Side-chain changes in a minibinder against a Pseudomonas CdiI protein

The starting design is a helical, 91-residue minibinder, and its target is a CdiI immunity protein domain-containing protein from Pseudomonas.

Starting design: SISPELKQLWSLLKKLYRLFREVSRAGEYDPEQEKEFEEIKEEIKKTAKEYIKTGEKSSSYDKVIEKFDEAEKKMKEALEKKKKEKKEKKQ

Target: MNTEFPELHDFFGAYFHQDWSAEHESAEQVLEAFLAESDVEILKAVQQELSILLGKKKNELELKEYLLKELSCYYSYWNTWEAGEVWLRHIASRLNFTIDSLC

Predicted structure:
Amino acid sequence: MNTEFPELHDFFGAYFHQDWSAEHESAEQVLEAFLAESDVEILKAVQQELSILLGKKKNELELKEYLLKELSCYYSYWNTWEAGEVWLRHIASRLNFTIDSLC
Amino acid sequence: SISPELKQLWSLLKKLYRLFREVSRAGEYDPEQEKEFEEIKEEIKKTAKEYIKTGEKSSSYDKVIEKFDEAEKKMKEALEKKKKEKKEKKQ
């Protein structure tokens, strides 16, 4: 269990688990489900932790290993996104938009 | 494809995570939150029993059970701490 980013750990581990593609047709649909099912306080907590993670400036190899090993993320984002940082900033953008629409 | 039971276990993990956040945000012990925790635990037990009957072997099942064990431990500790604090305030 990752104690530094408990909200990111819970988000990636429960939504991007090993069988995520049996539940949803795409990673974007997985993200949509999380945004739709979560109250604003959960979204803000994930947003804050994501900002901190991005601020650590992990290189691509470090980030790839961290997402899988520490955050239990089983999505192969490199098949669609040019880098993990790009995918994570996409998630951050979606969080910002959704939080703004709820506040 | 995965069995409906395994999908339900992942759904129950999401419910448990949401409840833990509610417990963490609460200022005091709330017996309705503990009641909901017990109900989620019973659903997990029932669903896992049904999954085992399928005979399916899946590392995904092992993973969700591991995460349940971790989350249940955290929840039990959080609820017990709040119960202790409430008793101390009354004395």

Binder helix 1 lays W10, K14 and Y17 around target A14, while its R21 and R25 form salt bridges with target E7 and D39. Helix 3 adds hydrogen bonds from S59, S60 and K67 to target Q18, D19, H9 and S72. All structures and binding outcomes here come from computation, not experiment. Each design is built on and compared with the reference, the best design so far.

1. Relative to the starting design, I2M makes the predicted interaction neither stronger nor weaker. In a binder loop, methionine keeps isoleucine's packing against target D19 and A22 and also reaches H17 and E23. Binder S58 gains a hydrogen bond while S59 loses one, so the differences may cancel. The change is not kept.

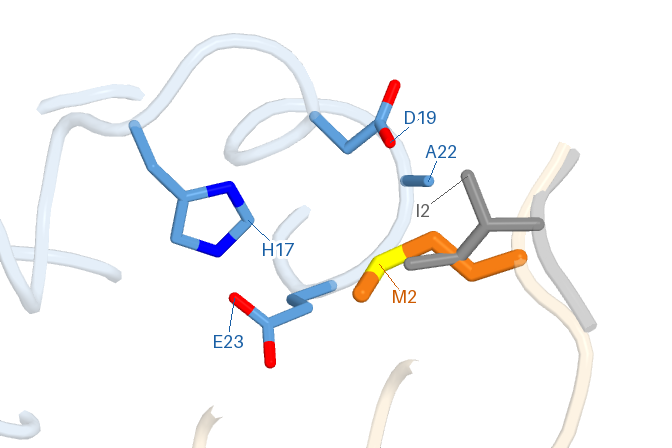
I2M, with the old side chain gray, the new one orange, and target H17, D19, A22 and E23 blue. Each close-up shows one of several predicted models, with close polar atoms joined by dashes; the text counts only contacts that most of the models share.

2. K7N is a predicted loss for binding. The helix 1 lysine only grazes target A22 and E23, and asparagine rests against E23. Contacts explain little here, though losing a positive charge near an acidic residue may matter. K7 stays.

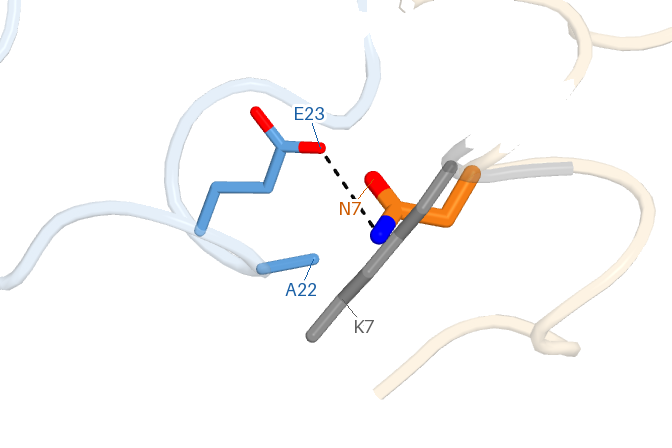
K7N beside target A22 and E23.

3. With K14L+K67H, predicted affinity falls sharply. In the reference, K14 on helix 1 lies against target A14 and Y15, and K67 on helix 3 hydrogen-bonds to target H9 and S72. The altered binder cannot be placed reliably, so its contacts are unknown and neither change can be singled out.

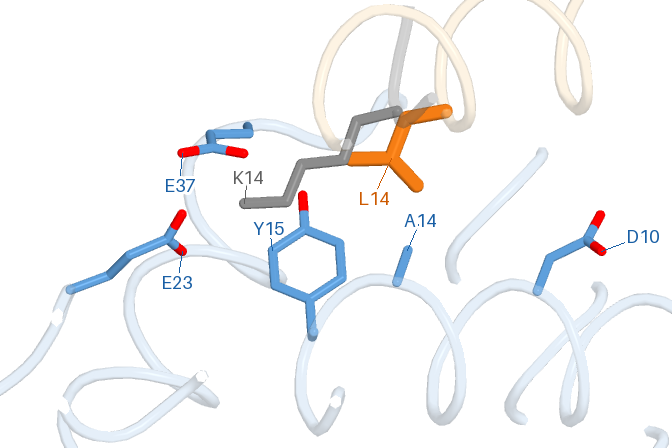
K14L near target A14, Y15 and E23.

4. Compared with the reference, K63E makes the modelled interaction stronger. On helix 3, lysine hardly reaches target Q18 and Y74, whereas glutamate packs against both and hydrogen-bonds to Q18, including its backbone. Binder L13 and K67 also gain packing on target A14 and G13. Adding a hydrogen-bond acceptor may help, as may removing a poorly suited positive charge. This becomes the reference.

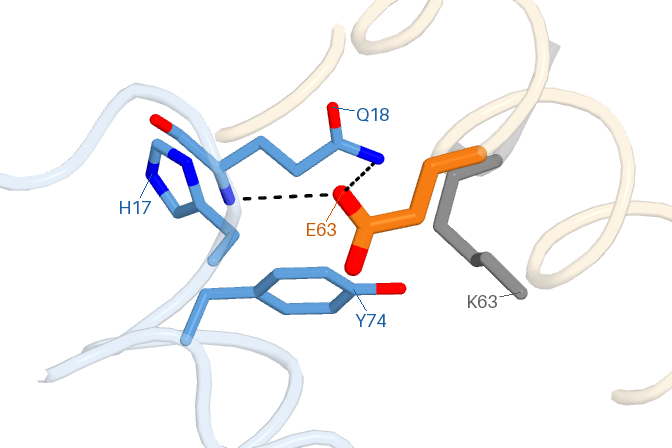
K63E with target H17, Q18 and Y74.

5. E63L+E70V is a computed gain for binding. On helix 3, leucine gives up the bonds to target Q18 but stays against Y74, and valine largely withdraws from target M1. Meanwhile, binder K14 and R18 gain salt bridges to target E23 and E37, and R18 hydrogen-bonds to target Y15. These gains on helix 1 may outweigh the local losses. Both changes enter the reference.

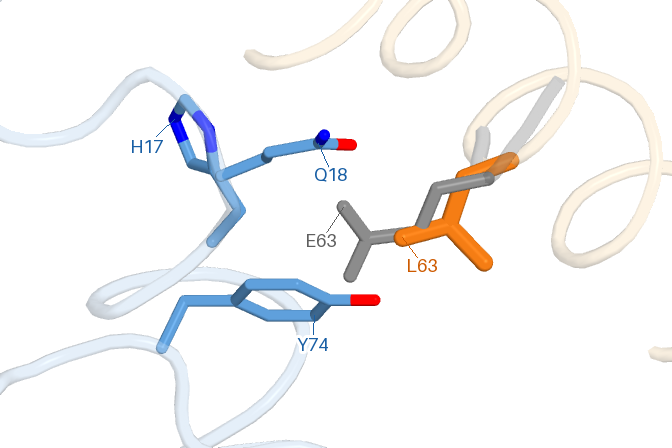
E63L with target H17, Q18 and Y74.

6. With I2A+Y17K, expected affinity drops steeply. The changes remove the loop isoleucine that rests on target D19 and A22 and the helix 1 ring that covers target D10 and A14. Lost packing is a plausible cause, but no dependable model of the complex emerges to check it.

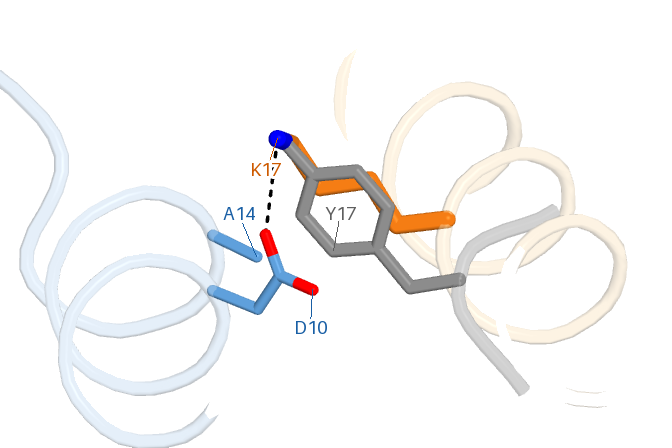
Y17K beside target D10 and A14.

7. Against the reference, I2M+Y17L+E50K+L63R weakens the predicted interaction. L17 keeps tyrosine's contact with target D10 but loses A14. R63 adds a hydrogen bond to target Y74, while binder K67 loses its bond to target S72. Position 50, on helix 2, makes no lasting contact either way, and I2M alone is neutral in design 1, so suspicion falls on positions 17 and 63.

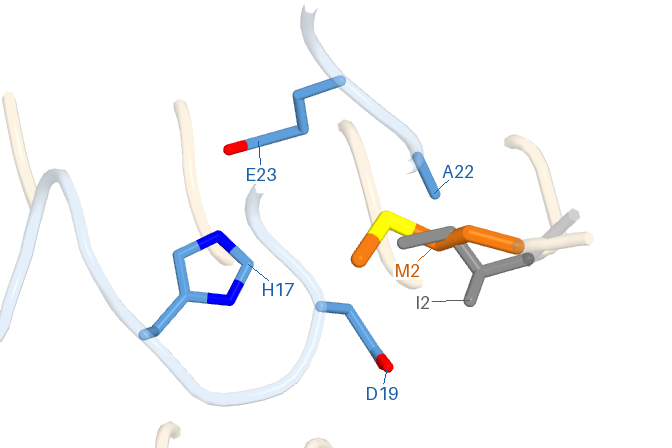
I2M near target D19, A22 and E23.

8. R21N is a large predicted loss for binding. The helix 1 arginine pairs with both target E7 and D10, whereas short, neutral asparagine keeps only the packing on target I42. Binder W10 also loses contact with target A14. This reference seems to depend on R21 to engage the acidic patch.

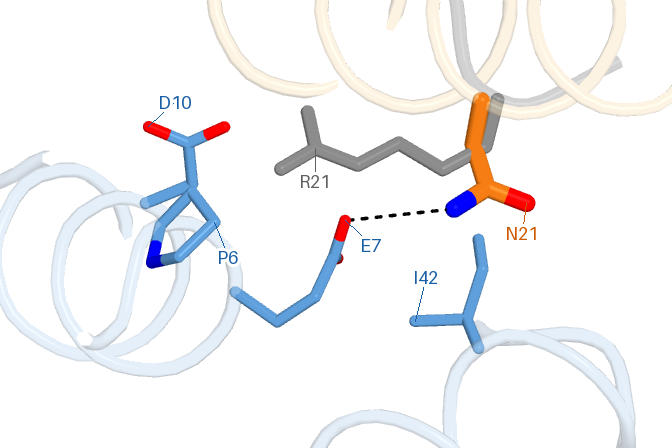
R21N among target P6, E7, D10 and I42.

9. With K7E+R21Q, computed affinity falls a long way. Glutamine hydrogen-bonds to target E7 but replaces neither of arginine's salt bridges, and the binder's new glutamate sits close to the similarly charged target E23. Lost attraction and added repulsion may both contribute. Design 5 remains the reference.

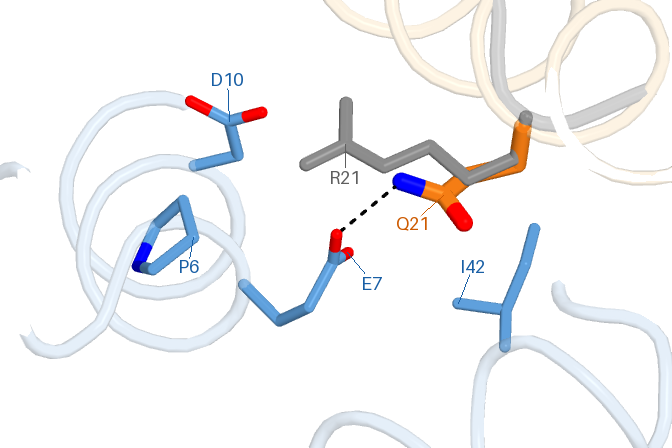
R21Q among target P6, E7, D10 and I42.

10. Relative to the reference, K14R+S59P+L63E+K74R strengthens the modelled interaction. R14 keeps lysine's packing and its salt bridge to target E23, and adds a hydrogen bond to the backbone of target A14. On helix 3, P59 gives up serine's bond to target Q18, while E63 restores its own bonds there. Binder R74 turns a glancing contact with target D10 into a salt bridge. Arginine's reach and multiple hydrogen-bond donors plausibly help, though no single change can take the credit. All four pass into the reference.

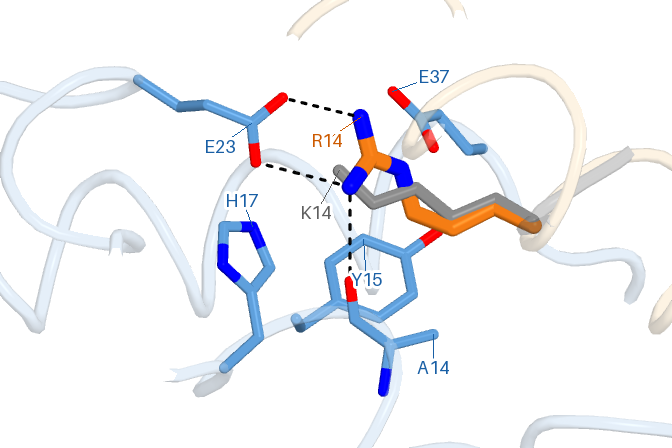
K14R near target A14, Y15 and E23.

11. R21N, made on this reference, is binding-neutral in the prediction. As in design 8, the salt bridges to target E7 and D10 disappear and only packing on I42 remains. One possible reason for the different outcome is that binder R74 now holds target D10. A change's cost can depend on the rest of the sequence. R21 is retained.

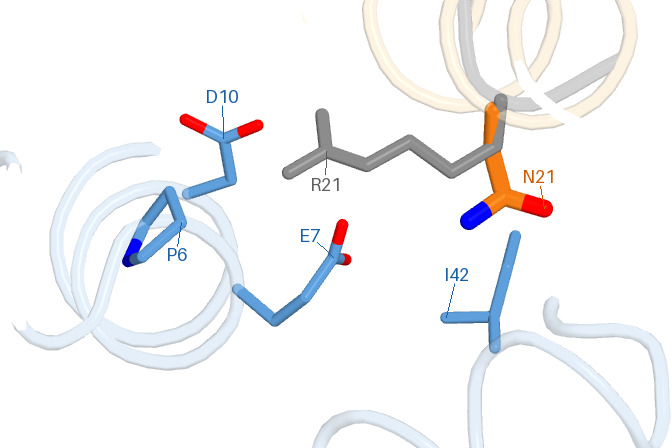
R21N among target P6, E7, D10 and I42.

12. With R14M+R25Y, predicted affinity falls heavily. Methionine still lies against target A14 and Y15, and tyrosine against target E41. However, the salt bridges to target E23 and D39 vanish, along with the backbone bond to target A14 and binder R18's bridge to target E37. Packing alone seems a poor substitute for charge pairing along helix 1.

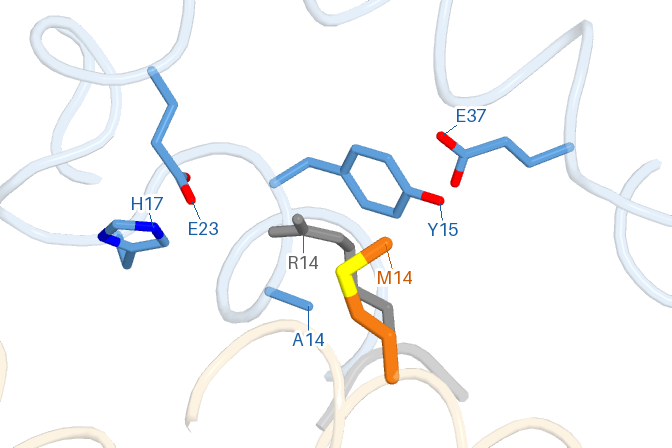
R14M near target A14, Y15, E23 and E37.

13. Compared with the reference, S60T+R74T makes the computed interaction weaker. T60 preserves serine's hydrogen bond to target D19, but T74 loses the salt bridge to target D10 and finds no stable replacement. That bridge is a likely cause, although binder E63 also loses its packing on target H17 and Y74.

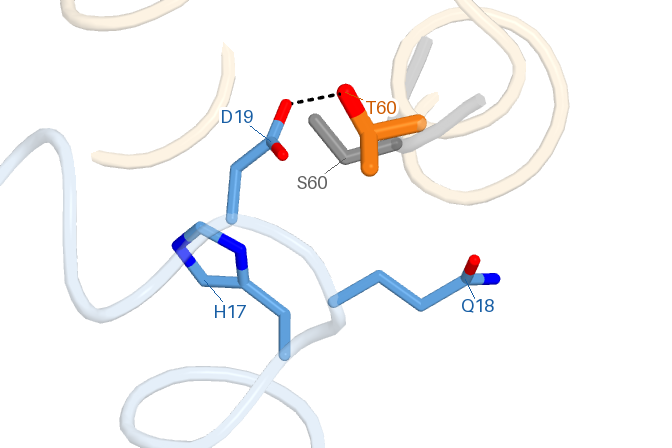
S60T beside target H17, Q18 and D19.

14. P59S is predicted to be binding-neutral. Serine recovers the hydrogen bond to target Q18, which proline only brushes. The bond apparently adds little, perhaps because binder E63 already engages that glutamine. P59 stays.

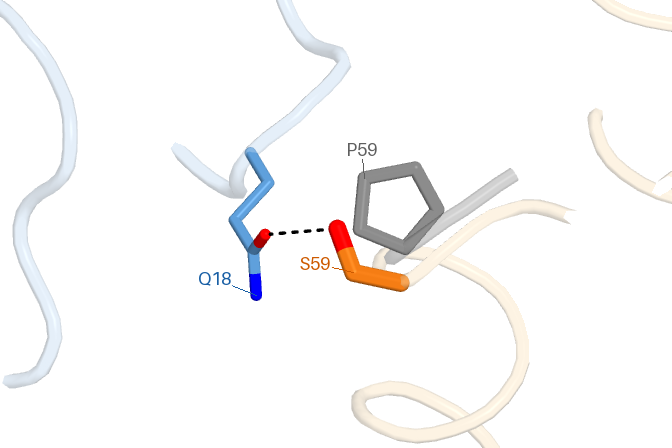
P59S beside target Q18.

15. With R18N+R25N+S60W+E63N, expected affinity falls markedly. The helix 1 asparagines lose the salt bridges to target E37 and D39, and N63 loses glutamate's bonds to target Q18. W60 still hydrogen-bonds to target D19 and also leans on Q18. Shortening three charged side chains probably does the damage, but the four effects cannot be separated.

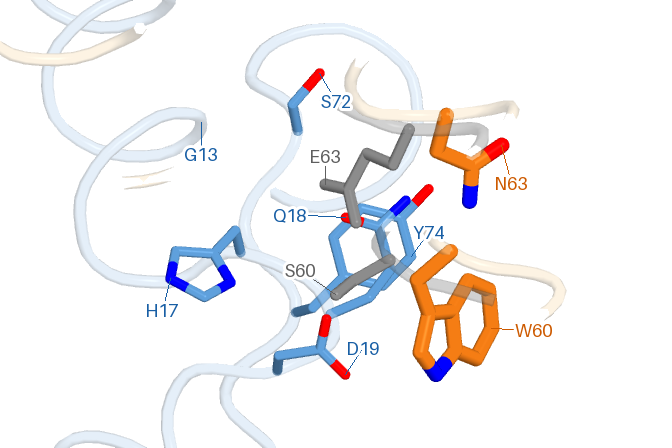
E63N and S60W with target H17, Q18, D19 and Y74.

16. Relative to the reference, W10A makes the predicted interaction far weaker. The helix 1 tryptophan spans target A14 and H17, whereas alanine touches only H17. Binder E63 also loses contact with that histidine. The broad ring appears to supply packing that a methyl group cannot.

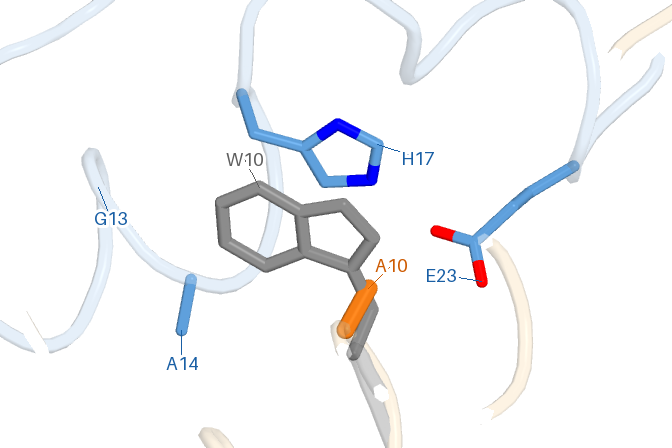
W10A near target G13, A14 and H17.

The best overall is design 10, which differs from the start by K14R+S59P+K63E+E70V+K74R. It is predicted to bind far better than the start, with a confidently modelled interface.

Final design: SISPELKQLWSLLRKLYRLFREVSRAGEYDPEQEKEFEEIKEEIKKTAKEYIKTGEKSPSYDEVIEKFDVAEKRMKEALEKKKKEKKEKKQ

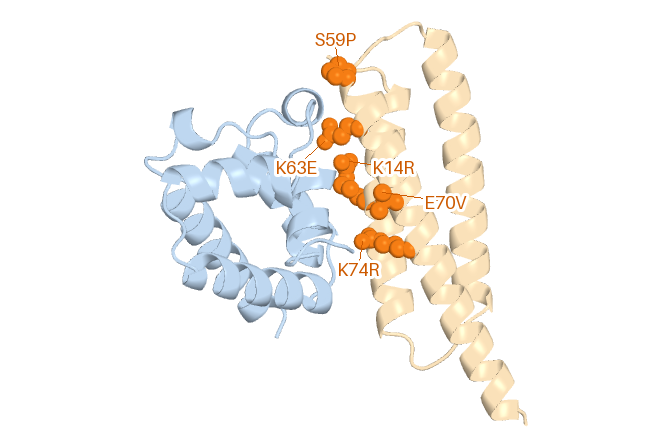
The final complex, with the target pale blue, the binder pale orange, and side chains that differ from the start as orange spheres.

The predictions favor a binder that covers target A14 with large side chains and meets the surrounding acids with positive charges. Binder W10 has the clearest support for packing, while the case for an aromatic Y17 rests on combined changes. Arginines at binder positions 14, 18 and 25 suit target E23, E37 and D39. Target D10 appears to want a basic partner, and binder R21 looks dispensable only in the background that includes R74.

On helix 3, the favored arrangement has E63 hydrogen-bonding to target Q18, S60 to target D19 and K67 to target S72. Leucine is also workable at binder position 63, and position 59 accepts serine or proline. The predictions argue against shrinking binder W10, neutralizing several of the interface arginines together or removing K7's charge near target E23, and, less firmly, against a positive side chain at binder position 63.